Researcher: The target is a DUF6894 domain-containing protein from Devosia, possibly just one domain of it, with this sequence: MPLFYFDVRDGERLAPDNTGTDLPNASVAREEAARTLSEIAAEEIPRDGPDREFCIIVRDAVGTELFELCLTFHARSF

The starting design is a nanobody: EVQLQASGGGLVQPGGSLRLSCAASGIDINLNRMSWYRQAPGKQREVVATIAIFGTTYYQDSVEGRFTISRDMAKNTVYLQMNSLKPEDTAVYFCNARSIPPYGTQYWGQGTQVTVSS

Folding the sequences together gives this model.
């Protein structure tokens, strides 16, 4: 089963994945990244004001960046 | 394999302080939400403090202002500084890690006993 790495970025801050996860293919890796972004948003967005962006960069076993998913939050007061 | 080794508990008088440590191996704490839970006799286990992967902290209302969660990435260790301890803080304290990739994987440490009494 192929190994995928999920680096997490919050603005300029990066948390590199040095462990990796065995997943059947890149499509499943994309689903796991999307689920992870939702969890990060639930933990972080209410605390840091009106604007925030979280990204996950998915890499394969040889280090090739396959895709990036980002979740962007914008809030306005009325 | 993954191990979370909690330590630093003990007997302390009301108003005293303790610092708990949770040394992690087999996982990288920078990719995990790290939490402290506690369980008093006859009660359900409850979350006390959480630190998210980029440092945002959350506290149970009853401990906010008295407890501080922190971490040391170089030592792969999470701490709980407990000040102004009260008898109701008496419990076994557990370290917990929740992995972000893949979603939902959790790891639990052994507990460390904290007893606050005269």
């Amino acid at each position: 089963m192929p190994l995928f790495y999920f680096d997490v970025r919050d603005g300029e801050r990066l948390a590199p994945d040095n462990t990796g996860t065995d997943l059947p293919n890149a499509s499943v890796a994309r689903e796991e990244a999307a689920r992870t972004l939702s969890e990060i948003a639930a933990e972080e967005i209410p605390r840091d004001g009106p604007d925030r962006e979280f990204c996950i960069i998915v890499r394969d076993a040889v280090g090739t960046e396959l895709f990036e998913l980002c979740l962007t939050f914008h809030a306005r007061s009325f | 394999e993954v191990q979370l080794q909690a330590s630093g508990g003990g007997l302390v008088q009301p108003g005293g302080s303790l610092r708990l440590s949770c040394a992690a191996s087999g996982i990288d704490i920078n990719l995990n939400r790290m939490s402290w839970y506690r369980q008093a006799p006859g009660k359900q286990r409850e979350v006390v403090a959480t630190i998210a992967i980029f440092g945002t902290t959350y506290y149970q209302d009853s401990v906010e202002g008295r407890f501080t969660i922190s971490r040391d990435m170089a030592k792969n260790t999470v701490y709980l500084q407990m000040n102004s301890l009260k008898p109701e803080d008496t419990a076994v304290y557990f370290c917990n890690a929740r992995s972000i990739p893949p979603y939902g994987t959790q790891y639990w440490g052994q507990g460390t006993q904290v007893t606050v009494s005269s």

How does it sit on the target?

Modeller: The prediction cannot place it with any confidence. All structures and outcomes here are computed, so experiments might show different effects on binding. Nanobody residues are numbered straight along the chain, and each variant is compared with the template, the best design so far.

Researcher: What does A52L/I100V/Y103R do?

Modeller: It changes position 52 in CDR2 and positions 100 and 103 in CDR3, none of which has dependable contacts to begin with. The variant comes out ahead in the prediction and becomes the template. L52 lies against the target's helical residues E43 and E44, and V100 against its T36, while R103 finds no lasting partner. Added nonpolar contact may help settle the pose, but no single edit can take the credit.

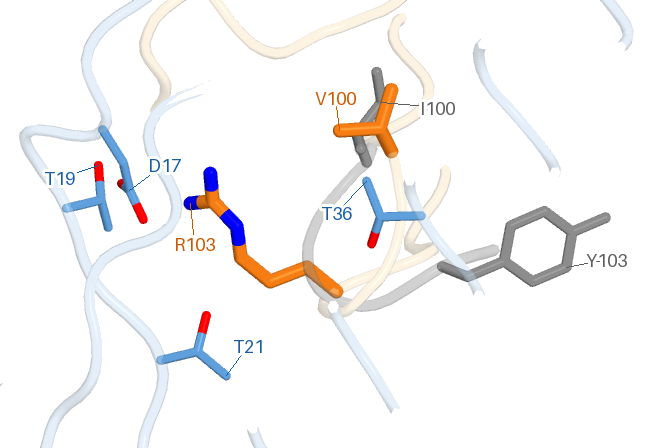
Y103R and I100V near target D17, T19, T21 and T36, with the old binder superimposed on the new pose, old side chains gray, new ones orange and target residues blue. The close-ups each come from a single predicted structure, whose polar contacts are dashed; a bond that most other predictions lack is treated as absent in the text.

Researcher: What if that leucine is shortened, with L52V?

Modeller: L52 rests on the target's E43 and E44. Valine is predicted to be tolerated, without a gain, so leucine stays. V52 reaches only E44, and the binder's T56 loses its packing on target R47. A smaller hydrophobic side chain apparently suffices.

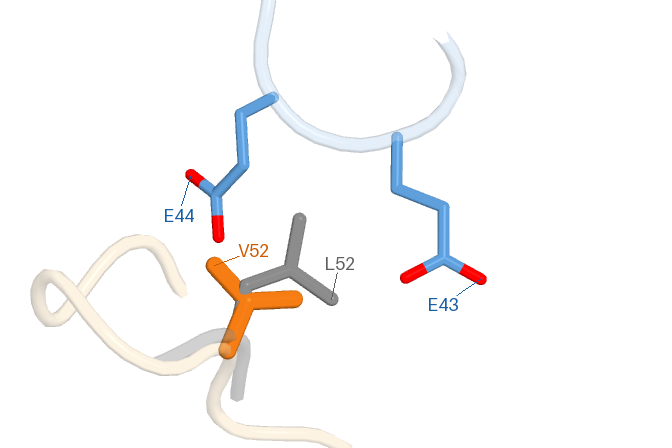
L52V beside target E43 and E44.

Researcher: And Y58R, further along CDR2?

Modeller: Y58 leans on the target's R47. The predicted effect is neutral, and the template is unchanged. R58 hydrogen-bonds to the backbone of target E43, while the binder's T56 comes away from R47. The gains and losses may cancel.

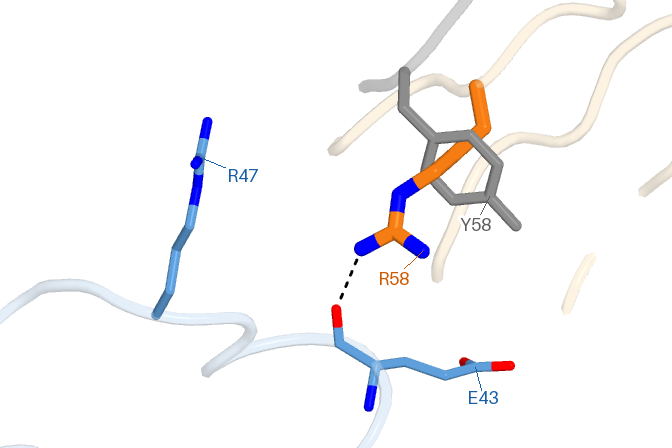
Y58R with target E43 and R47.

Researcher: How about the opposite charge, Y58E?

Modeller: This replaces the same tyrosine against target R47, and it too comes out level in the prediction, so it is not kept. E58 packs against R47 and forms a salt bridge with it, but the binder's T56 loses a hydrogen bond to target E44. An exposed salt bridge often adds little, since water solvates both charges well.

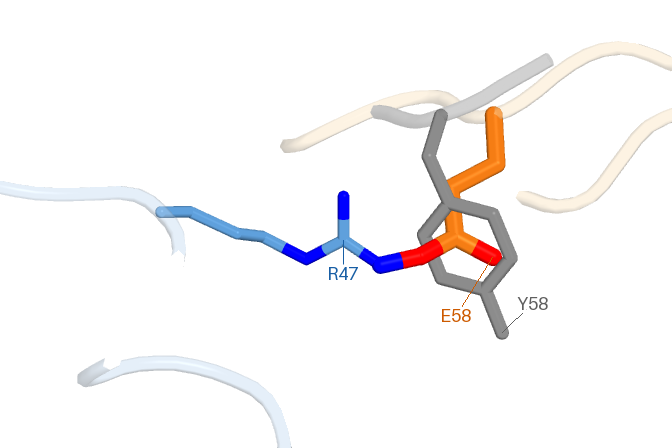
Y58E next to target R47.

Researcher: In CDR1, what happens with N30D?

Modeller: N30 hydrogen-bonds to the backbone of P16, in a target loop. The edit is predicted to be damaging and is dropped. The nanobody can no longer be placed reliably. Proline's backbone offers only a carbonyl acceptor, and aspartate lacks asparagine's donor, which probably matters here.

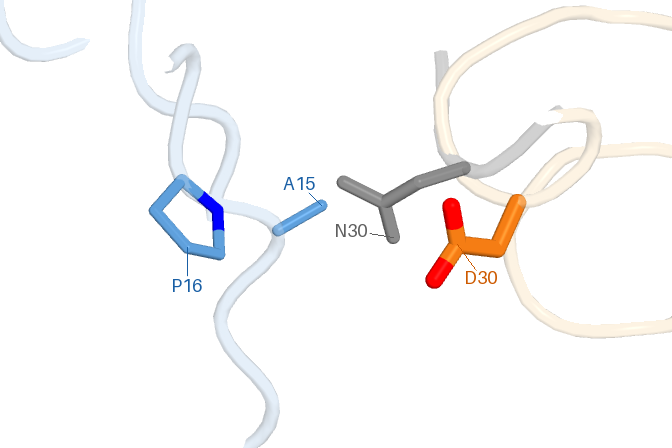
N30D near target A15 and P16.

Researcher: And a large aromatic there, N30W?

Modeller: It replaces the same amide bonded to target P16. This variant comes out behind in the prediction, so N30 stays. Again no dependable pose emerges. Tryptophan has a donor, but its bulky ring may be unable to present it where asparagine does.

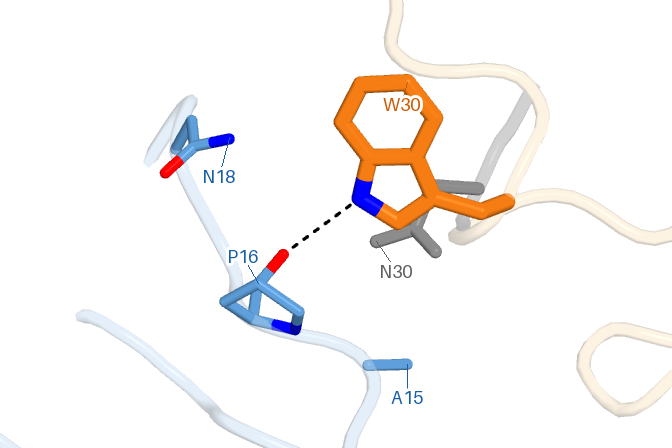
N30W with target A15, P16 and N18.

Researcher: What about P101I in CDR3?

Modeller: P101 only grazes the target's E32 and T36. Isoleucine is predicted to boost binding and is carried forward. It packs against F6, on a target strand, and T36, on a helix, and likely fills a nonpolar space that proline cannot reach. The binder's R103 now packs on target E32 and forms a salt bridge with it, and its D28 hydrogen-bonds to target N18. Meanwhile the binder's T56 and V100 lose their packing on R47 and T36, respectively.

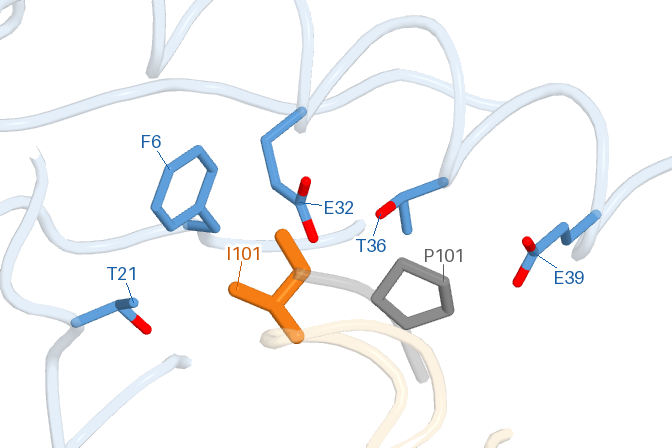
P101I among target F6, T21, E32, T36 and E39.

Researcher: How does N30S fare on this template?

Modeller: N30 still bonds to the backbone of target P16. The predicted effect is negative, and the edit is discarded. S30 just brushes the target's A15 and P16, and the bond from binder D28 to target N18 disappears. Serine may be too short to bridge the gap.

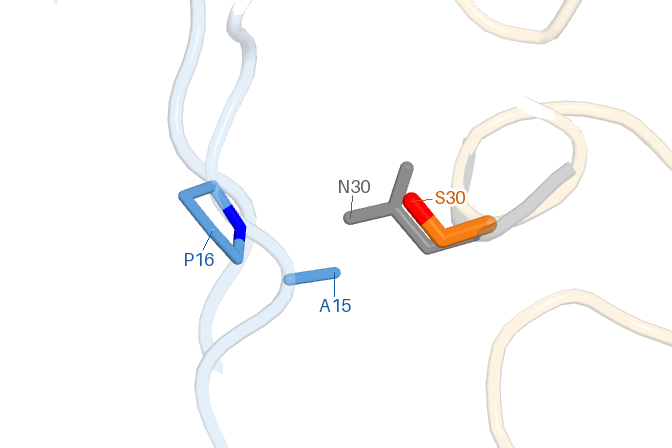
N30S beside target A15 and P16.

Researcher: And N30D, now that I101 is present?

Modeller: Starting from that same bond to target P16, it is computed to be unfavorable, and asparagine remains. A pose survives this time, but D30 hardly meets the target's A15 and P16, and binder D28 again lets go of target N18. Matching asparagine's size seems insufficient without its donor.

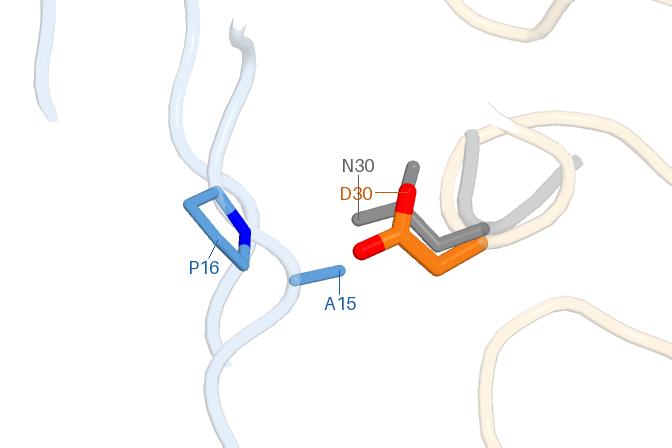
N30D alongside target A15 and P16.

Researcher: What does L52T do?

Modeller: L52 covers the target's E43 and E44. Threonine is predicted to diminish binding sharply, so leucine is retained. T52 trades the packing for a hydrogen bond to E44. Similarly sized valine is tolerated on the earlier template, which suggests that polarity is the problem. Glutamates have nonpolar stems, and those may be what this position needs to contact.

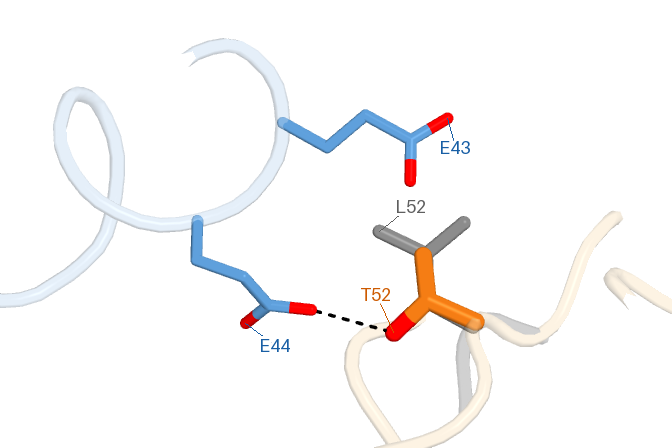
L52T with target E43 and E44.

Researcher: And I101A?

Modeller: I101 sits against the target's F6 and T36. Alanine comes out behind in the prediction and is not adopted. It makes only glancing contact with target T21 and T36, and the binder's R103 loses both a backbone hydrogen bond to target E32 and packing on T36. Together with the proline result, this suggests that hydrophobic bulk here fills space and steadies the loop.

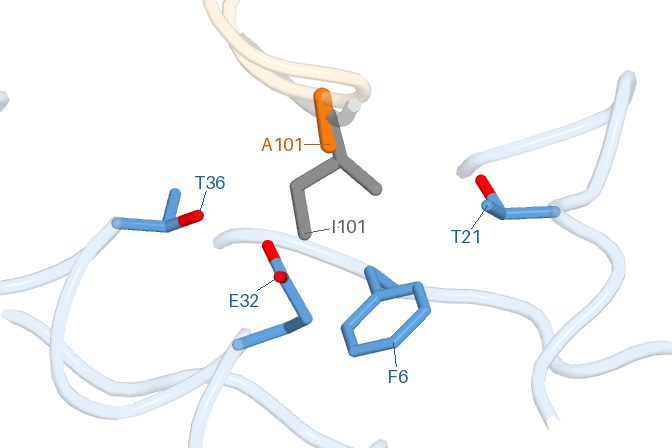
I101A amid target F6, T21, E32 and T36.

Researcher: What about R98N, also in CDR3?

Modeller: R98 forms salt bridges with the target's E39 and E43. The edit is predicted to be advantageous and joins the template. N98 has no persistent contact, but R33 in the binder's CDR1 now pairs with E39 and packs on E43, while binder R103 stops packing on target E32. The arginines may have been competing for one acidic patch, with R33 better placed to serve it.

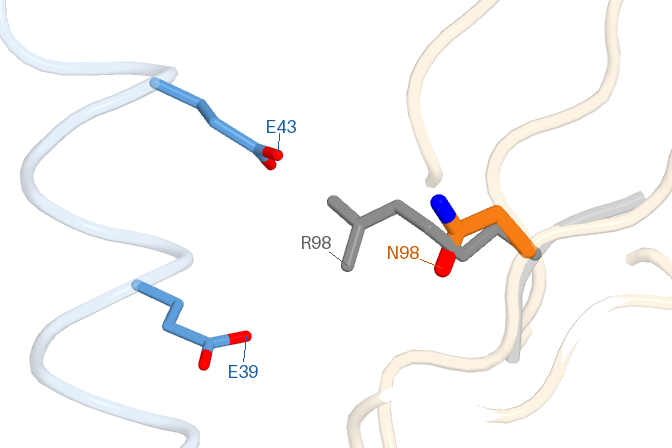
R98N near target E39 and E43.

Researcher: Back in CDR2, how does Y58K do?

Modeller: By now Y58 scarcely reaches the target's E43. Lysine is computed to be favorable and is kept. K58 has no regular partner on the target, so the contacts do not explain the gain. Arginine and glutamate both come out level on an earlier template, so no simple charge rule follows either.

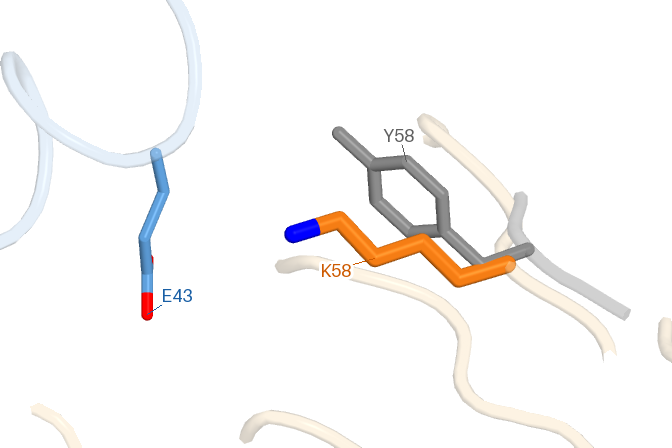
Y58K with target E43.

Researcher: What does N30S do in this background?

Modeller: N30 still holds the backbone of target P16. This time serine is predicted to be tolerated, though with no gain the template keeps asparagine. S30 again only skims the target's A15 and P16, but nothing is lost elsewhere. The rest of the interface may now depend less on this bond.

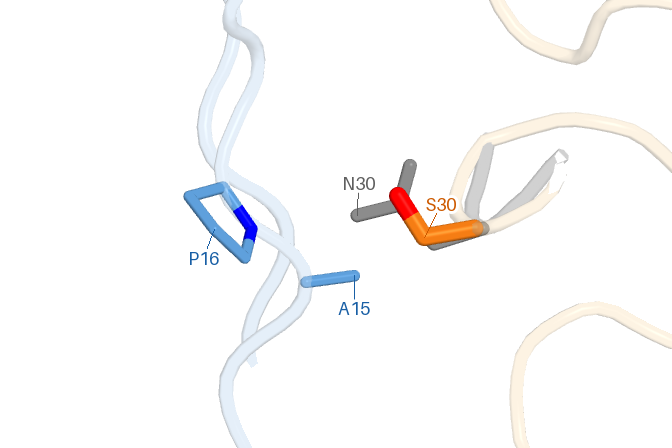
N30S close to target A15 and P16.

Researcher: And the combination G26N/N30F/L52K?

Modeller: G26 in CDR1 has no stable contact, N30 bonds to target P16, and L52 rests on target E43. The variant comes out far behind in the prediction and is set aside. N26 stays unengaged, F30 grazes the target's A15, and K52 hardly reaches E43 and E44 despite its complementary charge. The binder also loses I53's packing on target V8, as well as V100's backbone hydrogen bond and R103's packing at target T36. Bulk at 30 and lost hydrophobic contact at 52 are plausible causes, but the edits cannot be separated.

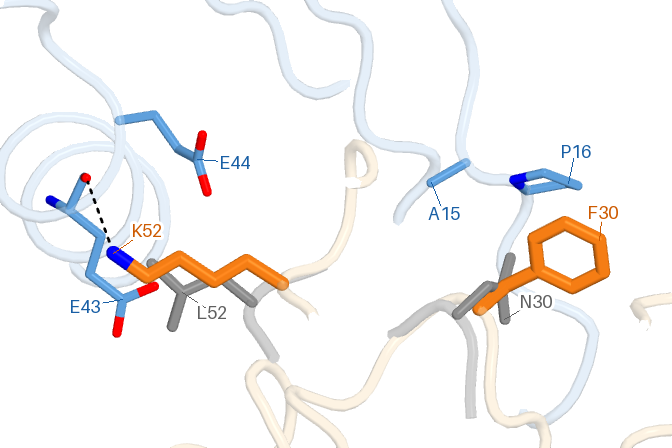
N30F and L52K with target A15, P16, E43 and E44.

Researcher: What about D28Q in CDR1?

Modeller: D28 is only in faint contact with the target's N18 and T19. The predicted effect is neutral, so aspartate stays. Q28 hydrogen-bonds to the backbone of target P16, N18 and T19 and to T19's side chain, and packs on D17 and N18. However, binder L31 loses its packing on target V8. The new polar contacts may merely replace bonds to water or be offset by that loss.

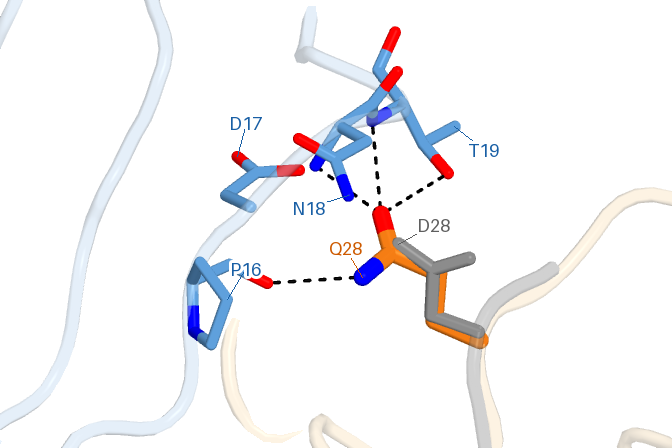
D28Q along target P16, D17, N18 and T19.

Researcher: Which design is best overall?

Modeller: The one carrying A52L/Y58K/R98N/I100V/P101I/Y103R. It comes out far ahead of the start in the prediction, with a moderately confident interface. Its sequence is: EVQLQASGGGLVQPGGSLRLSCAASGIDINLNRMSWYRQAPGKQREVVATILIFGTTKYQDSVEGRFTISRDMAKNTVYLQMNSLKPEDTAVYFCNANSVIPRGTQYWGQGTQVTVSS

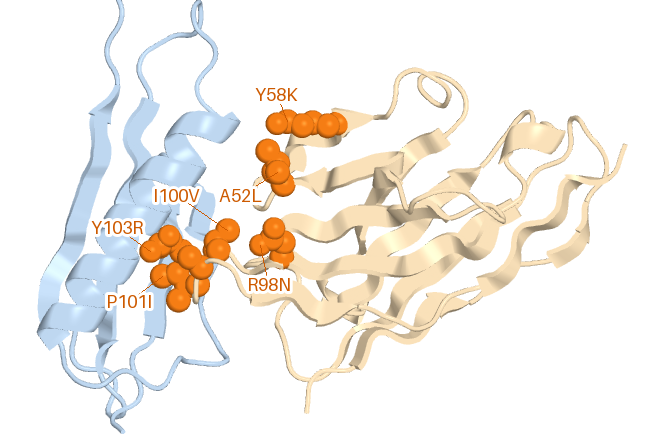
The whole final complex, with the target pale blue, the binder pale orange and side chains that differ from the start as orange spheres.

Researcher: So what does this target want from a binder?

Modeller: The predictions favor hydrophobic packing across its strands and helix, supported by well-placed arginines. The binder's L31, I53 and F54 gather on target V8, with F54 also covering R9, D10, R13 and A15, though none of those binder positions is tested by an edit. Binder position 101 favors a sizeable hydrophobic residue such as isoleucine against target F6 and T36, flanked by V100 on T36 and P102 on T21. Position 52 favors leucine or valine, even facing the target's glutamates.

For polar contacts, the predictions favor asparagine at binder position 30, bonding to the backbone of target P16, although serine passes in the final background. In the model, binder R33 pairs with target E39 and E43, binder R103 with E32 and E39 despite lying near the target's positive R35, and binder T56 hydrogen-bonds to E44. Asparagine is favored over arginine at 98, and lysine over tyrosine at 58 for no evident reason.

The predictions argue against aspartate or tryptophan at 30, threonine at 52, and alanine or proline at 101. They also caution that an added hydrogen bond or salt bridge need not be a gain, especially when it costs nonpolar packing.